The target is a lipocalin-like domain-containing protein from Flavobacterium sp., with the sequence: MKNLFYIFFSFLLFSCSGDDANSSVDPIHNPSFSVDFLLNRWSFDKVTLNGTSFGYQNQPNCLKDGFAFLNNPGQVRQYEEQIFTNEDCSANNLNLEWKINEDTISFFFGNQLVLDYKVISLTQDKFVYSYYADINNDNIKDNVTVEAVPYY

The starting design is an 89-residue helical minibinder: MSEEEEEEEEEEESMAQYLFATALSFARAFIEEIENNDYSDEEIEKKLLRALLILARRRRLARDNEEVADAISELVNEAKEAAKKKLSK

Predicted structure:
Amino acid sequence: MKNLFYIFFSFLLFSCSGDDANSSVDPIHNPSFSVDFLLNRWSFDKVTLNGTSFGYQNQPNCLKDGFAFLNNPGQVRQYEEQIFTNEDCSANNLNLEWKINEDTISFFFGNQLVLDYKVISLTQDKFVYSYYADINNDNIKDNVTVEAVPYY
Amino acid sequence: MSEEEEEEEEEEESMAQYLFATALSFARAFIEEIENNDYSDEEIEKKLLRALLILARRRRLARDNEEVADAISELVNEAKEAAKKKLSK
Repeated sequence: MKNLFYIFFSFLLFSCSGDDANSSVDPIHNPSFSVDFLLNRWSFDKVTLNGTSFGYQNQPNCLKDGFAFLNNPGQVRQYEEQIFTNEDCSANNLNLEWKINEDTISFFFGNQLVLDYKVISLTQDKFVYSYYADINNDNIKDNVTVEAVPYY
Repeated sequence: MSEEEEEEEEEEESMAQYLFATALSFARAFIEEIENNDYSDEEIEKKLLRALLILARRRRLARDNEEVADAISELVNEAKEAAKKKLSK
């Protein structure tokens, strides 16, 4: 006769109802941009942090930092990122799963949603996206906009 | 069946270890590089910006593991402090 669990269950069902529109079986849902253009290898060109822009500085004398989106048949959608960490060009790699809902790319690590990109612009020659994150550990989310270009 | 449980626990521990180890390795490499080279203030600021973007991404990946996320936040602070020391010189 404990109705507290029943009330909690009802609240959860309401939350699930709100998520059903975003929990479709299509992990690429109504994209507002060309997924074919996204499926490329990119390098970082410019970063805008709270309205101030900086050119992205790769590790000198190393290959450029970059990332790729993959959608190979029979595999989950892979995001692969590689950065070079020091003067000997040691690589630091990161692999995530991605999904799309309209203008948003969502990234997953171990089934956990870890980051969303909002796609601002995507052409064959440029990928512009933004996200919010506390970059400098001041408990204030910064608006980060990245302009990426094809990896040459 | 205990081997399967050990493998799952090793994989979860491996992922947490990977997140922290890669953040630590990067932060230490960054700090050593700016300490051992005579970079301009502008170069240090750009290198710090890149480091903060990379470390913040690792922290975001670890957000369900508070211990790792807190440890990466300390690495962010160490990177900032190392850069501050060089910028005053």

The site spans the target's strands and adjoining loops. It includes a hydrophobic patch (Leu94, Leu96, Phe109, Val114 and Leu115), an acidic Glu81 near Tyr79 and Tyr117, and polar loops around Gln57, Glu87 and Asn137. The binder's second helix supplies most of the interface, helped by the first and third. All structures and binding effects described here are computed predictions rather than measurements. Each step alters the incumbent, the best binder design so far.

## Step 1: positions 58 and 61

With Arg58→Met/Leu61→Gln, the binder may well bind less avidly, according to the prediction. Met58 gives up arginine's hydrogen bond to target Asn92 and its contact with Leu94. Gln61 still meets target Leu94 but leaves Phe109 and Val114, suggesting that an amide suits this hydrophobic patch poorly. The starting design remains the incumbent.

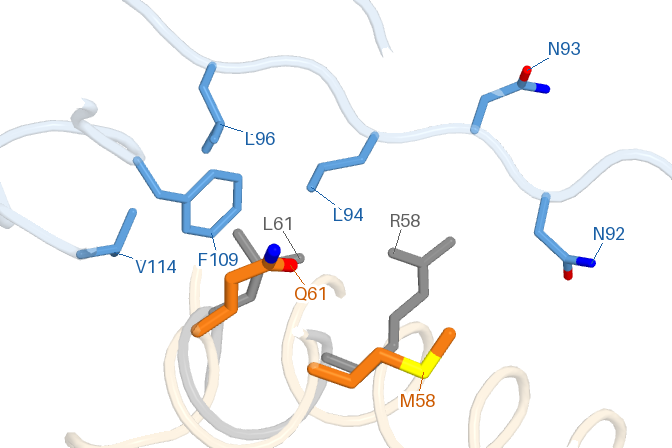
Arg58→Met/Leu61→Gln, with old side chains in gray, new ones in orange, and target residues including Asn92, Leu94 and Phe109 in blue. These views use one predicted model apiece and draw its polar contacts as dashes; the text follows the consensus of the predictions, so the two can differ.

## Step 2: positions 26, 47, 53 and 63

The Phe26→Leu/Lys47→Asn/Leu53→Thr/Arg63→Gln variant's affinity is estimated to be lower than the incumbent's, and it is discarded. Residue 26 shifts from target Ile83 and Thr85 to Asn92, while Thr53 loses leucine's close fit against target Val47 and Ile135. Hydrogen bonds to target Gln57 and Leu113 also disappear. Any of these losses could contribute.

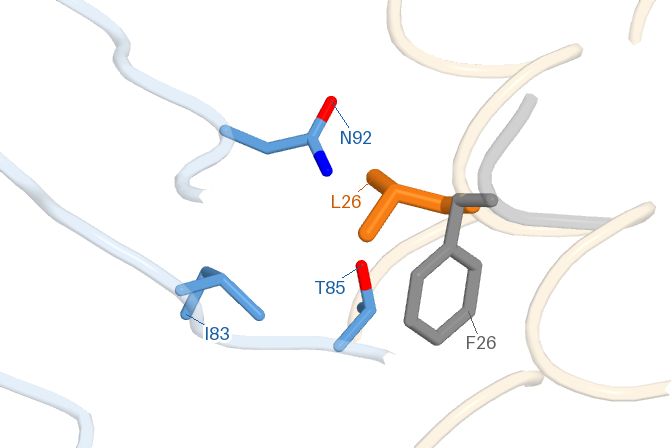
Phe26→Leu beside target Ile83, Thr85 and Asn92.

## Step 3: positions 33 and 76

If Glu33→Lys/Val76→Ile is made, binding is expected to be poorer. Lys33 replaces a like-charge pairing with a salt bridge to target Glu87, and Ile76 adds contact with target Asn136. These apparent gains may be offset elsewhere, since binder Asp38 now approaches the same glutamate and binder Arg58 leaves target Leu94. Neither change is kept.

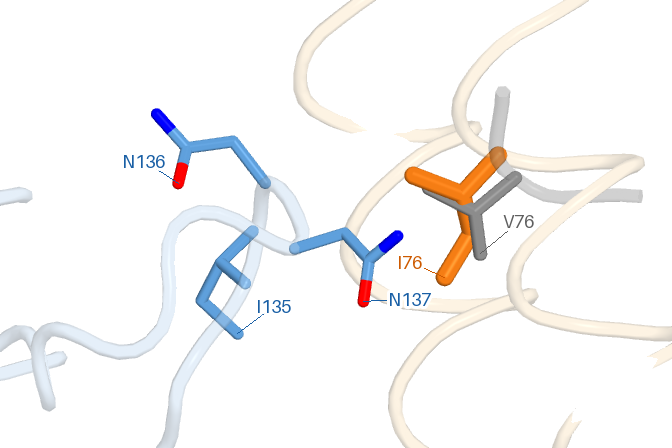
Val76→Ile beside target Ile135, Asn136 and Asn137.

## Step 4: positions 19 and 58

With Leu19→Val/Arg58→Gln, the binder is predicted to bind much as before, so the incumbent stays. The shorter Val19 no longer reaches target Phe109, and Gln58 loses hold of target Asn92 and Leu94. This tolerance at 58 points tentatively to Gln61 as the liability in step 1.

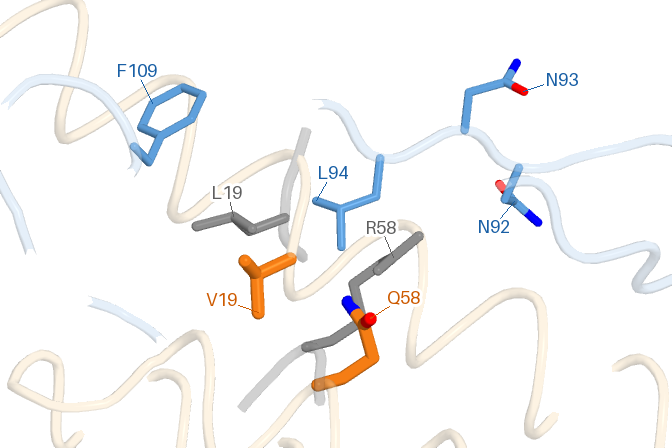
Leu19→Val/Arg58→Gln with target Asn92, Leu94 and Phe109.

## Step 5: positions 33, 50, 61 and 64

Estimated affinity for the Glu33→Tyr/Arg50→Tyr/Leu61→Ala/Asp64→Met variant falls below the incumbent's. Tyr33 preserves the hydrogen bond to target Gln59. Tyr50 bonds to target Tyr56 and Asp65 but, being neutral, cannot retain the salt bridge. Ala61 leaves target Leu94 and Phe109, and Met64 loses the bond to target Gln112. These effects cannot be separated, and the set is dropped.

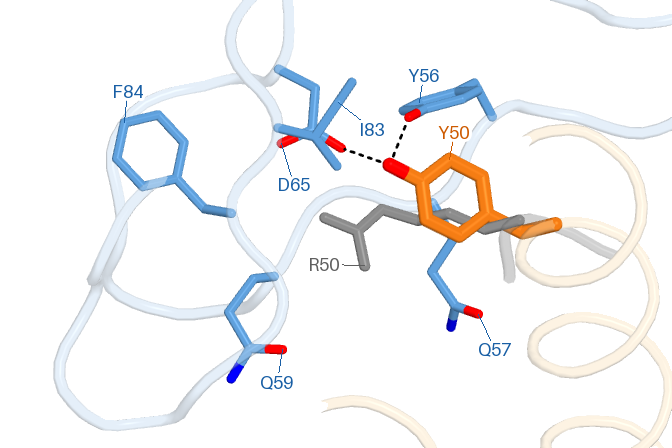
Arg50→Tyr near target Tyr56, Asp65 and Phe84.

## Step 6: positions 19 and 39

If Leu19→Met/Tyr39→Ala is made, modelled binding is comparable, and the incumbent stands. Met19 exchanges target Phe109 for a glancing contact with Leu94. The binder's loop residue Tyr39 only grazes target Glu87, so removing its ring plausibly costs little.

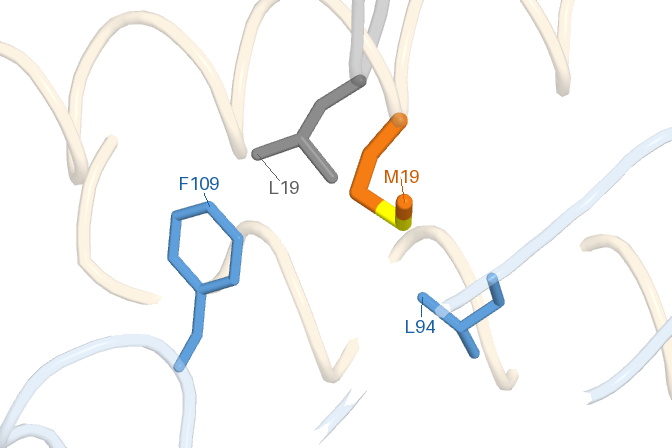
Leu19→Met with target Leu94 and Phe109.

## Step 7: positions 58 and 61

With Arg58→Tyr/Leu61→Ile, the binder is predicted to bind more avidly, and both changes enter the incumbent. Tyr58 lies against target Leu94 without the bond to Asn92, while the branched Ile61 trades target Leu94 for Leu96 and keeps Phe109 and Val114. A ring and an aliphatic side chain may together cover the hydrophobic patch better, though neither can be credited alone.

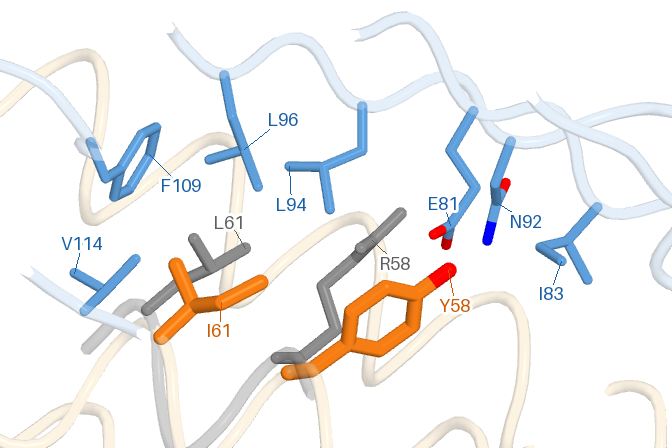
Arg58→Tyr/Leu61→Ile with target Asn92, Leu94, Leu96, Phe109 and Val114.

## Step 8: positions 47, 61, 73 and 76

The Lys47→Gln/Ile61→Trp/Ser73→His/Val76→Asn variant's affinity is estimated to be far lower than the incumbent's, and it is rejected. Trp61 gains target Leu94 but loses Phe109, and binder Arg57 loses its bond to target Tyr79. Residue 47 stays marginal, while His73 and Asn76 still meet target Asn137. The indole may disturb its neighbours, but the contacts do not explain so large a decline.

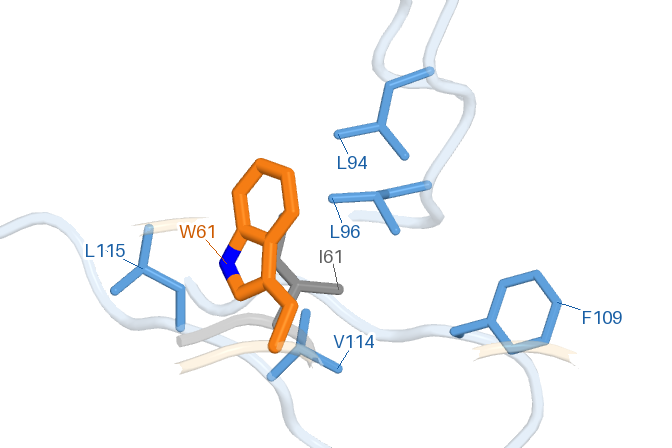
Ile61→Trp among target Leu94, Leu96, Phe109 and Val114.

## Step 9: positions 29 and 63

If Ala29→Glu/Arg63→Tyr is made, binding is expected to be comparable. Glu29 adds a hydrogen bond to target Asn86, whereas Tyr63 forfeits arginine's bonds to the target backbone at Leu113 and Val114. Gain and loss may cancel, and neither change is adopted.

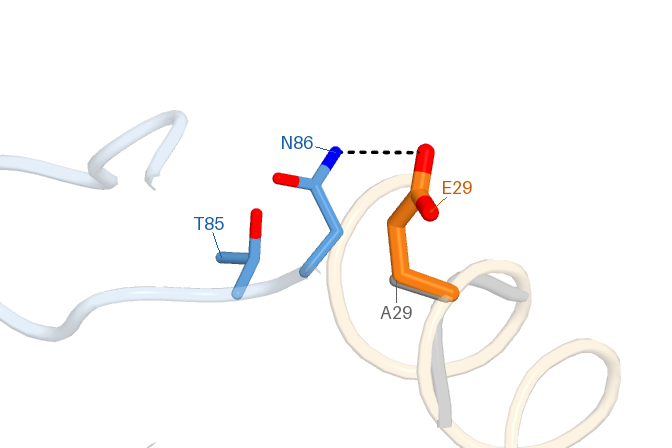
Ala29→Glu beside target Thr85 and Asn86.

## Step 10: positions 50 and 61

With Arg50→Asn/Ile61→Met, the modelled binder may well bind just as before, leaving the incumbent in place. Asn50 loses the salt bridge to target Asp65 but stays against Tyr56 and bonds to the backbone of Gln57. Met61 remains on the target's hydrophobic patch, at Leu94, Val114 and Leu115. The bridge thus appears dispensable in this combination.

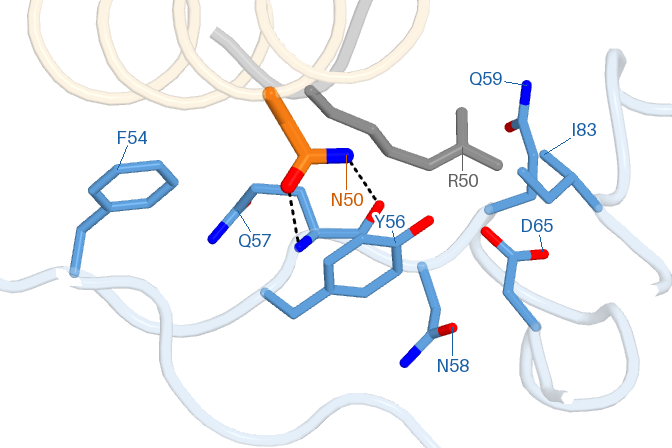
Arg50→Asn near target Tyr56, Gln57 and Asp65.

## Step 11: positions 18, 29, 50 and 57

The Tyr18→Leu/Ala29→His/Arg50→Leu/Arg57→His variant has a lower estimated affinity than the incumbent and is set aside. His29 gains a hydrogen bond to target Gln59, but the leucines shed their predecessors' polar interactions. His57 bonds to target Glu81 without a salt bridge and no longer bonds to Tyr79 or Tyr117. A short, mostly neutral ring may serve this acidic site poorly.

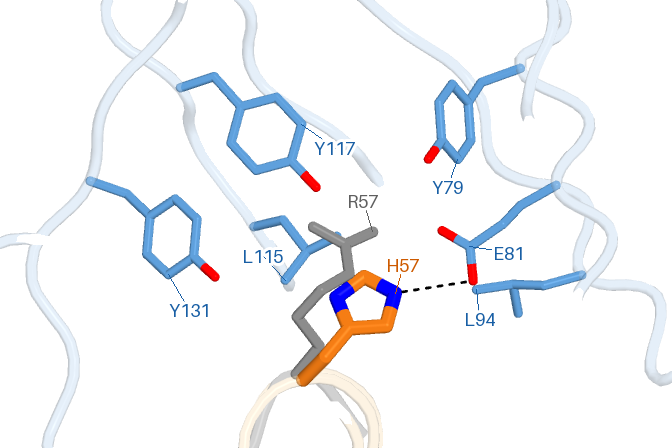
Arg57→His with target Tyr79, Glu81 and Tyr117.

## Step 12: positions 22, 33, 61 and 73

If Thr22→His/Glu33→His/Ile61→Met/Ser73→Asn is made, predicted binding is similar, and the incumbent is retained. His22 and His33 form hydrogen bonds to the target's Asn93 backbone and Glu87, respectively. Perhaps balancing these, Met61 exchanges target Leu96 and Phe109 for Leu94, and Asn73 loses serine's bonds to target Asn137.

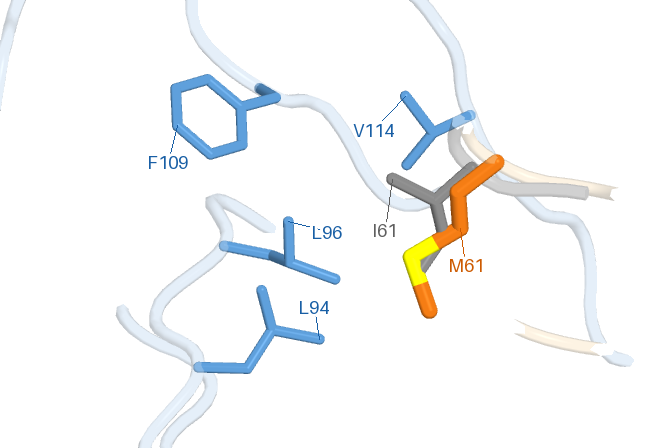
Ile61→Met among target Leu94, Leu96, Phe109 and Val114.

## Step 13: positions 15, 22, 46 and 57

With Met15→Phe/Thr22→Gln/Lys46→Leu/Arg57→Lys, the binder is expected to bind more avidly, and this variant becomes the incumbent. Phe15 spreads across target Leu94, Leu96 and Phe109 as binder Ile61 shifts to target Leu115. Gln22 adds a bond to the target's Asn93 backbone, and Leu46 reaches target Phe54. Lys57 preserves the salt bridge to target Glu81 and the bond to Tyr117. Broader hydrophobic coverage with the charge conserved is a plausible joint explanation.

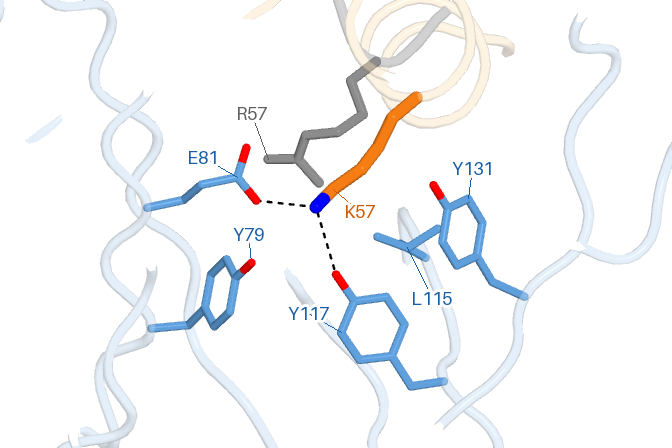
Arg57→Lys with target Glu81, Leu115 and Tyr117.

## Step 14: positions 58 and 61

The Tyr58→Trp/Ile61→Tyr variant's affinity is estimated to be close to the incumbent's, and it is not adopted. Both new rings bond to target Glu81 and widen the hydrophobic contact. However, binder Phe15 leaves target Leu94 and binder Gln22 loses bonds to target Asn92 and Asn93, suggesting that the second helix gains at the expense of the first.

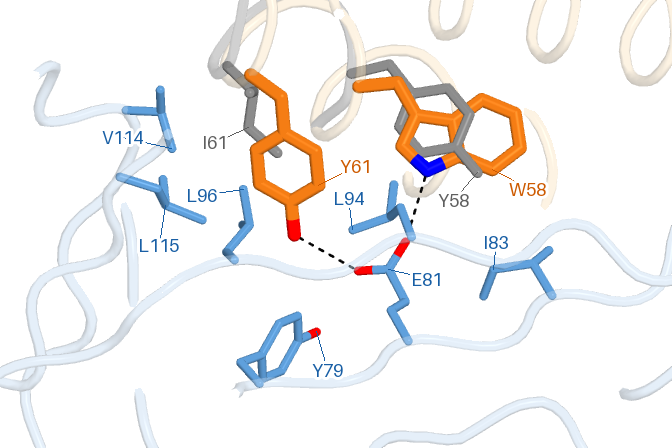
Tyr58→Trp/Ile61→Tyr with target Glu81, Ile83, Leu94 and Leu96.

## Step 15: positions 22, 28, 46 and 53

If Gln22→Tyr/Arg28→Tyr/Leu46→Glu/Leu53→Tyr is made, computed binding is comparable, so nothing is carried forward. Tyr22 keeps glutamine's hydrogen bonds, and residue 28 makes no lasting contact in either form. Tyr53 extends to target Phe44, Tyr56 and Val146, a gain possibly offset as Glu46 leaves target Phe54 and binder Glu33 releases target Gln59.

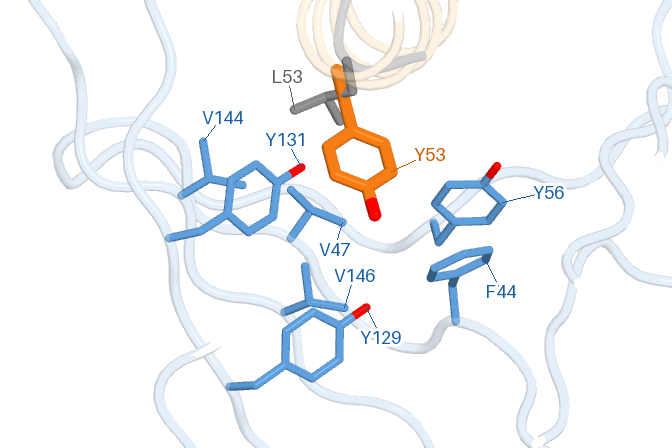
Leu53→Tyr among target Phe44, Val47, Tyr56, Val144 and Val146.

## Step 16: positions 11 and 46

With Glu11→Val/Leu46→Met, the binder is predicted to bind as before. Val11 settles against target Phe109, while Met46 keeps target Phe54 but loses Gln57, and binder Leu53 leaves target Val144. These small exchanges seem to balance, and the incumbent is unchanged.

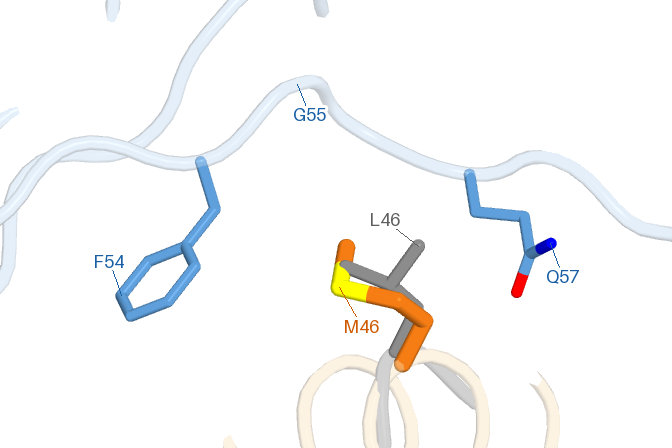
Leu46→Met beside target Phe54, Gly55 and Gln57.

## Step 17: positions 12 and 60

The Glu12→Leu/Arg60→Thr variant's affinity is estimated to be higher than the incumbent's, and both changes are kept. Leu12 rests against target Phe109 and Gln112, which glutamate only brushes. Thr60 surrenders arginine's bonds to the target backbone at Val114 and Tyr132. Replacing a charge with a nonpolar group beside the hydrophobic patch may outweigh that loss, although neither change is tested alone.

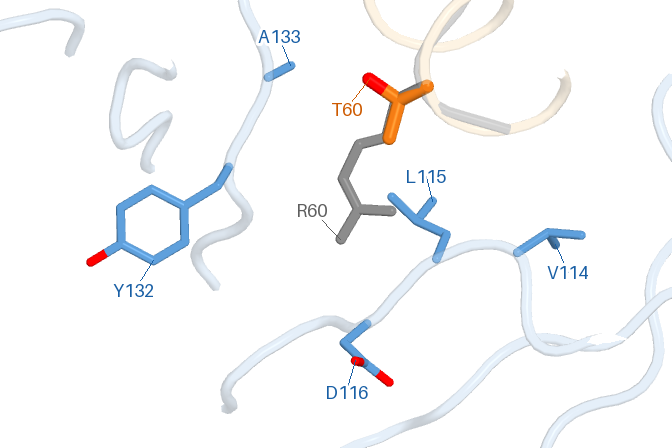
Arg60→Thr near target Val114, Leu115, Tyr132 and Ala133.

## Step 18: positions 15 and 57

If Phe15→Trp/Lys57→His is made, binding is expected to be poorer, and the incumbent stays. Trp15 touches the same target residues as phenylalanine. His57 replaces the salt bridge to target Glu81 with a hydrogen bond and loses the bonds to Tyr79 and Tyr117. As in step 11, this suggests a preference for a long, positively charged side chain.

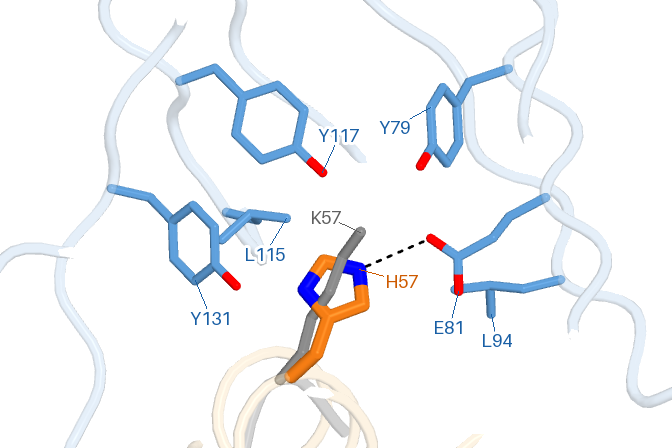
Lys57→His with target Tyr79, Glu81 and Tyr117.

## The resulting design

The best design combines the changes of steps 7, 13 and 17. Its interface is modelled with confidence, and it is predicted to bind far better than the starting design.

Its sequence is: MSEEEEEEEEELESFAQYLFAQALSFARAFIEEIENNDYSDEEIELKLLRALLILAKYRTIARDNEEVADAISELVNEAKEAAKKKLSK

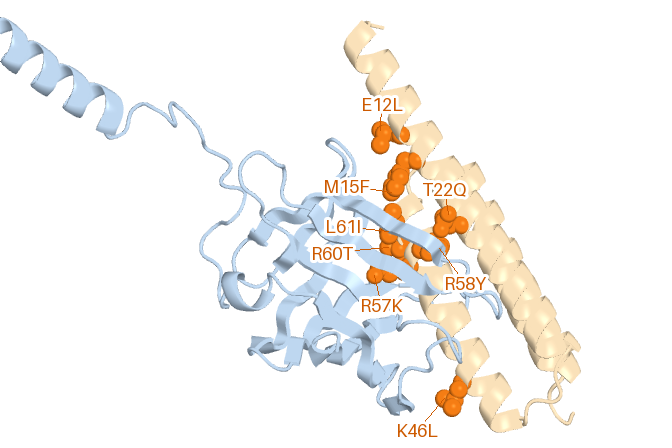
The final complex, with the target in pale blue, the binder in pale orange and side chains that differ from the start as orange spheres.

The predictions favor covering the target's hydrophobic patch from two helices, with leucine at binder position 12, phenylalanine at 15 and isoleucine at 61, accompanied by tyrosine at 58. They also favor lysine or arginine at 57, facing target Glu81, and leucines at 46 and 53 near target Phe54. Around these, binder Gln22, Arg50, Arg63 and Ser73 supply hydrogen bonds, though each is replaceable in some combination.

The disfavored variants carry, among other changes, histidine at 57, threonine at 53, or glutamine, alanine or tryptophan at 61. Because every change is made alongside others, these cautions are inferences. Overall, the predictions favor extending nonpolar contact while preserving the salt bridge to target Glu81, and give no reward for larger rings that displace neighbouring interactions.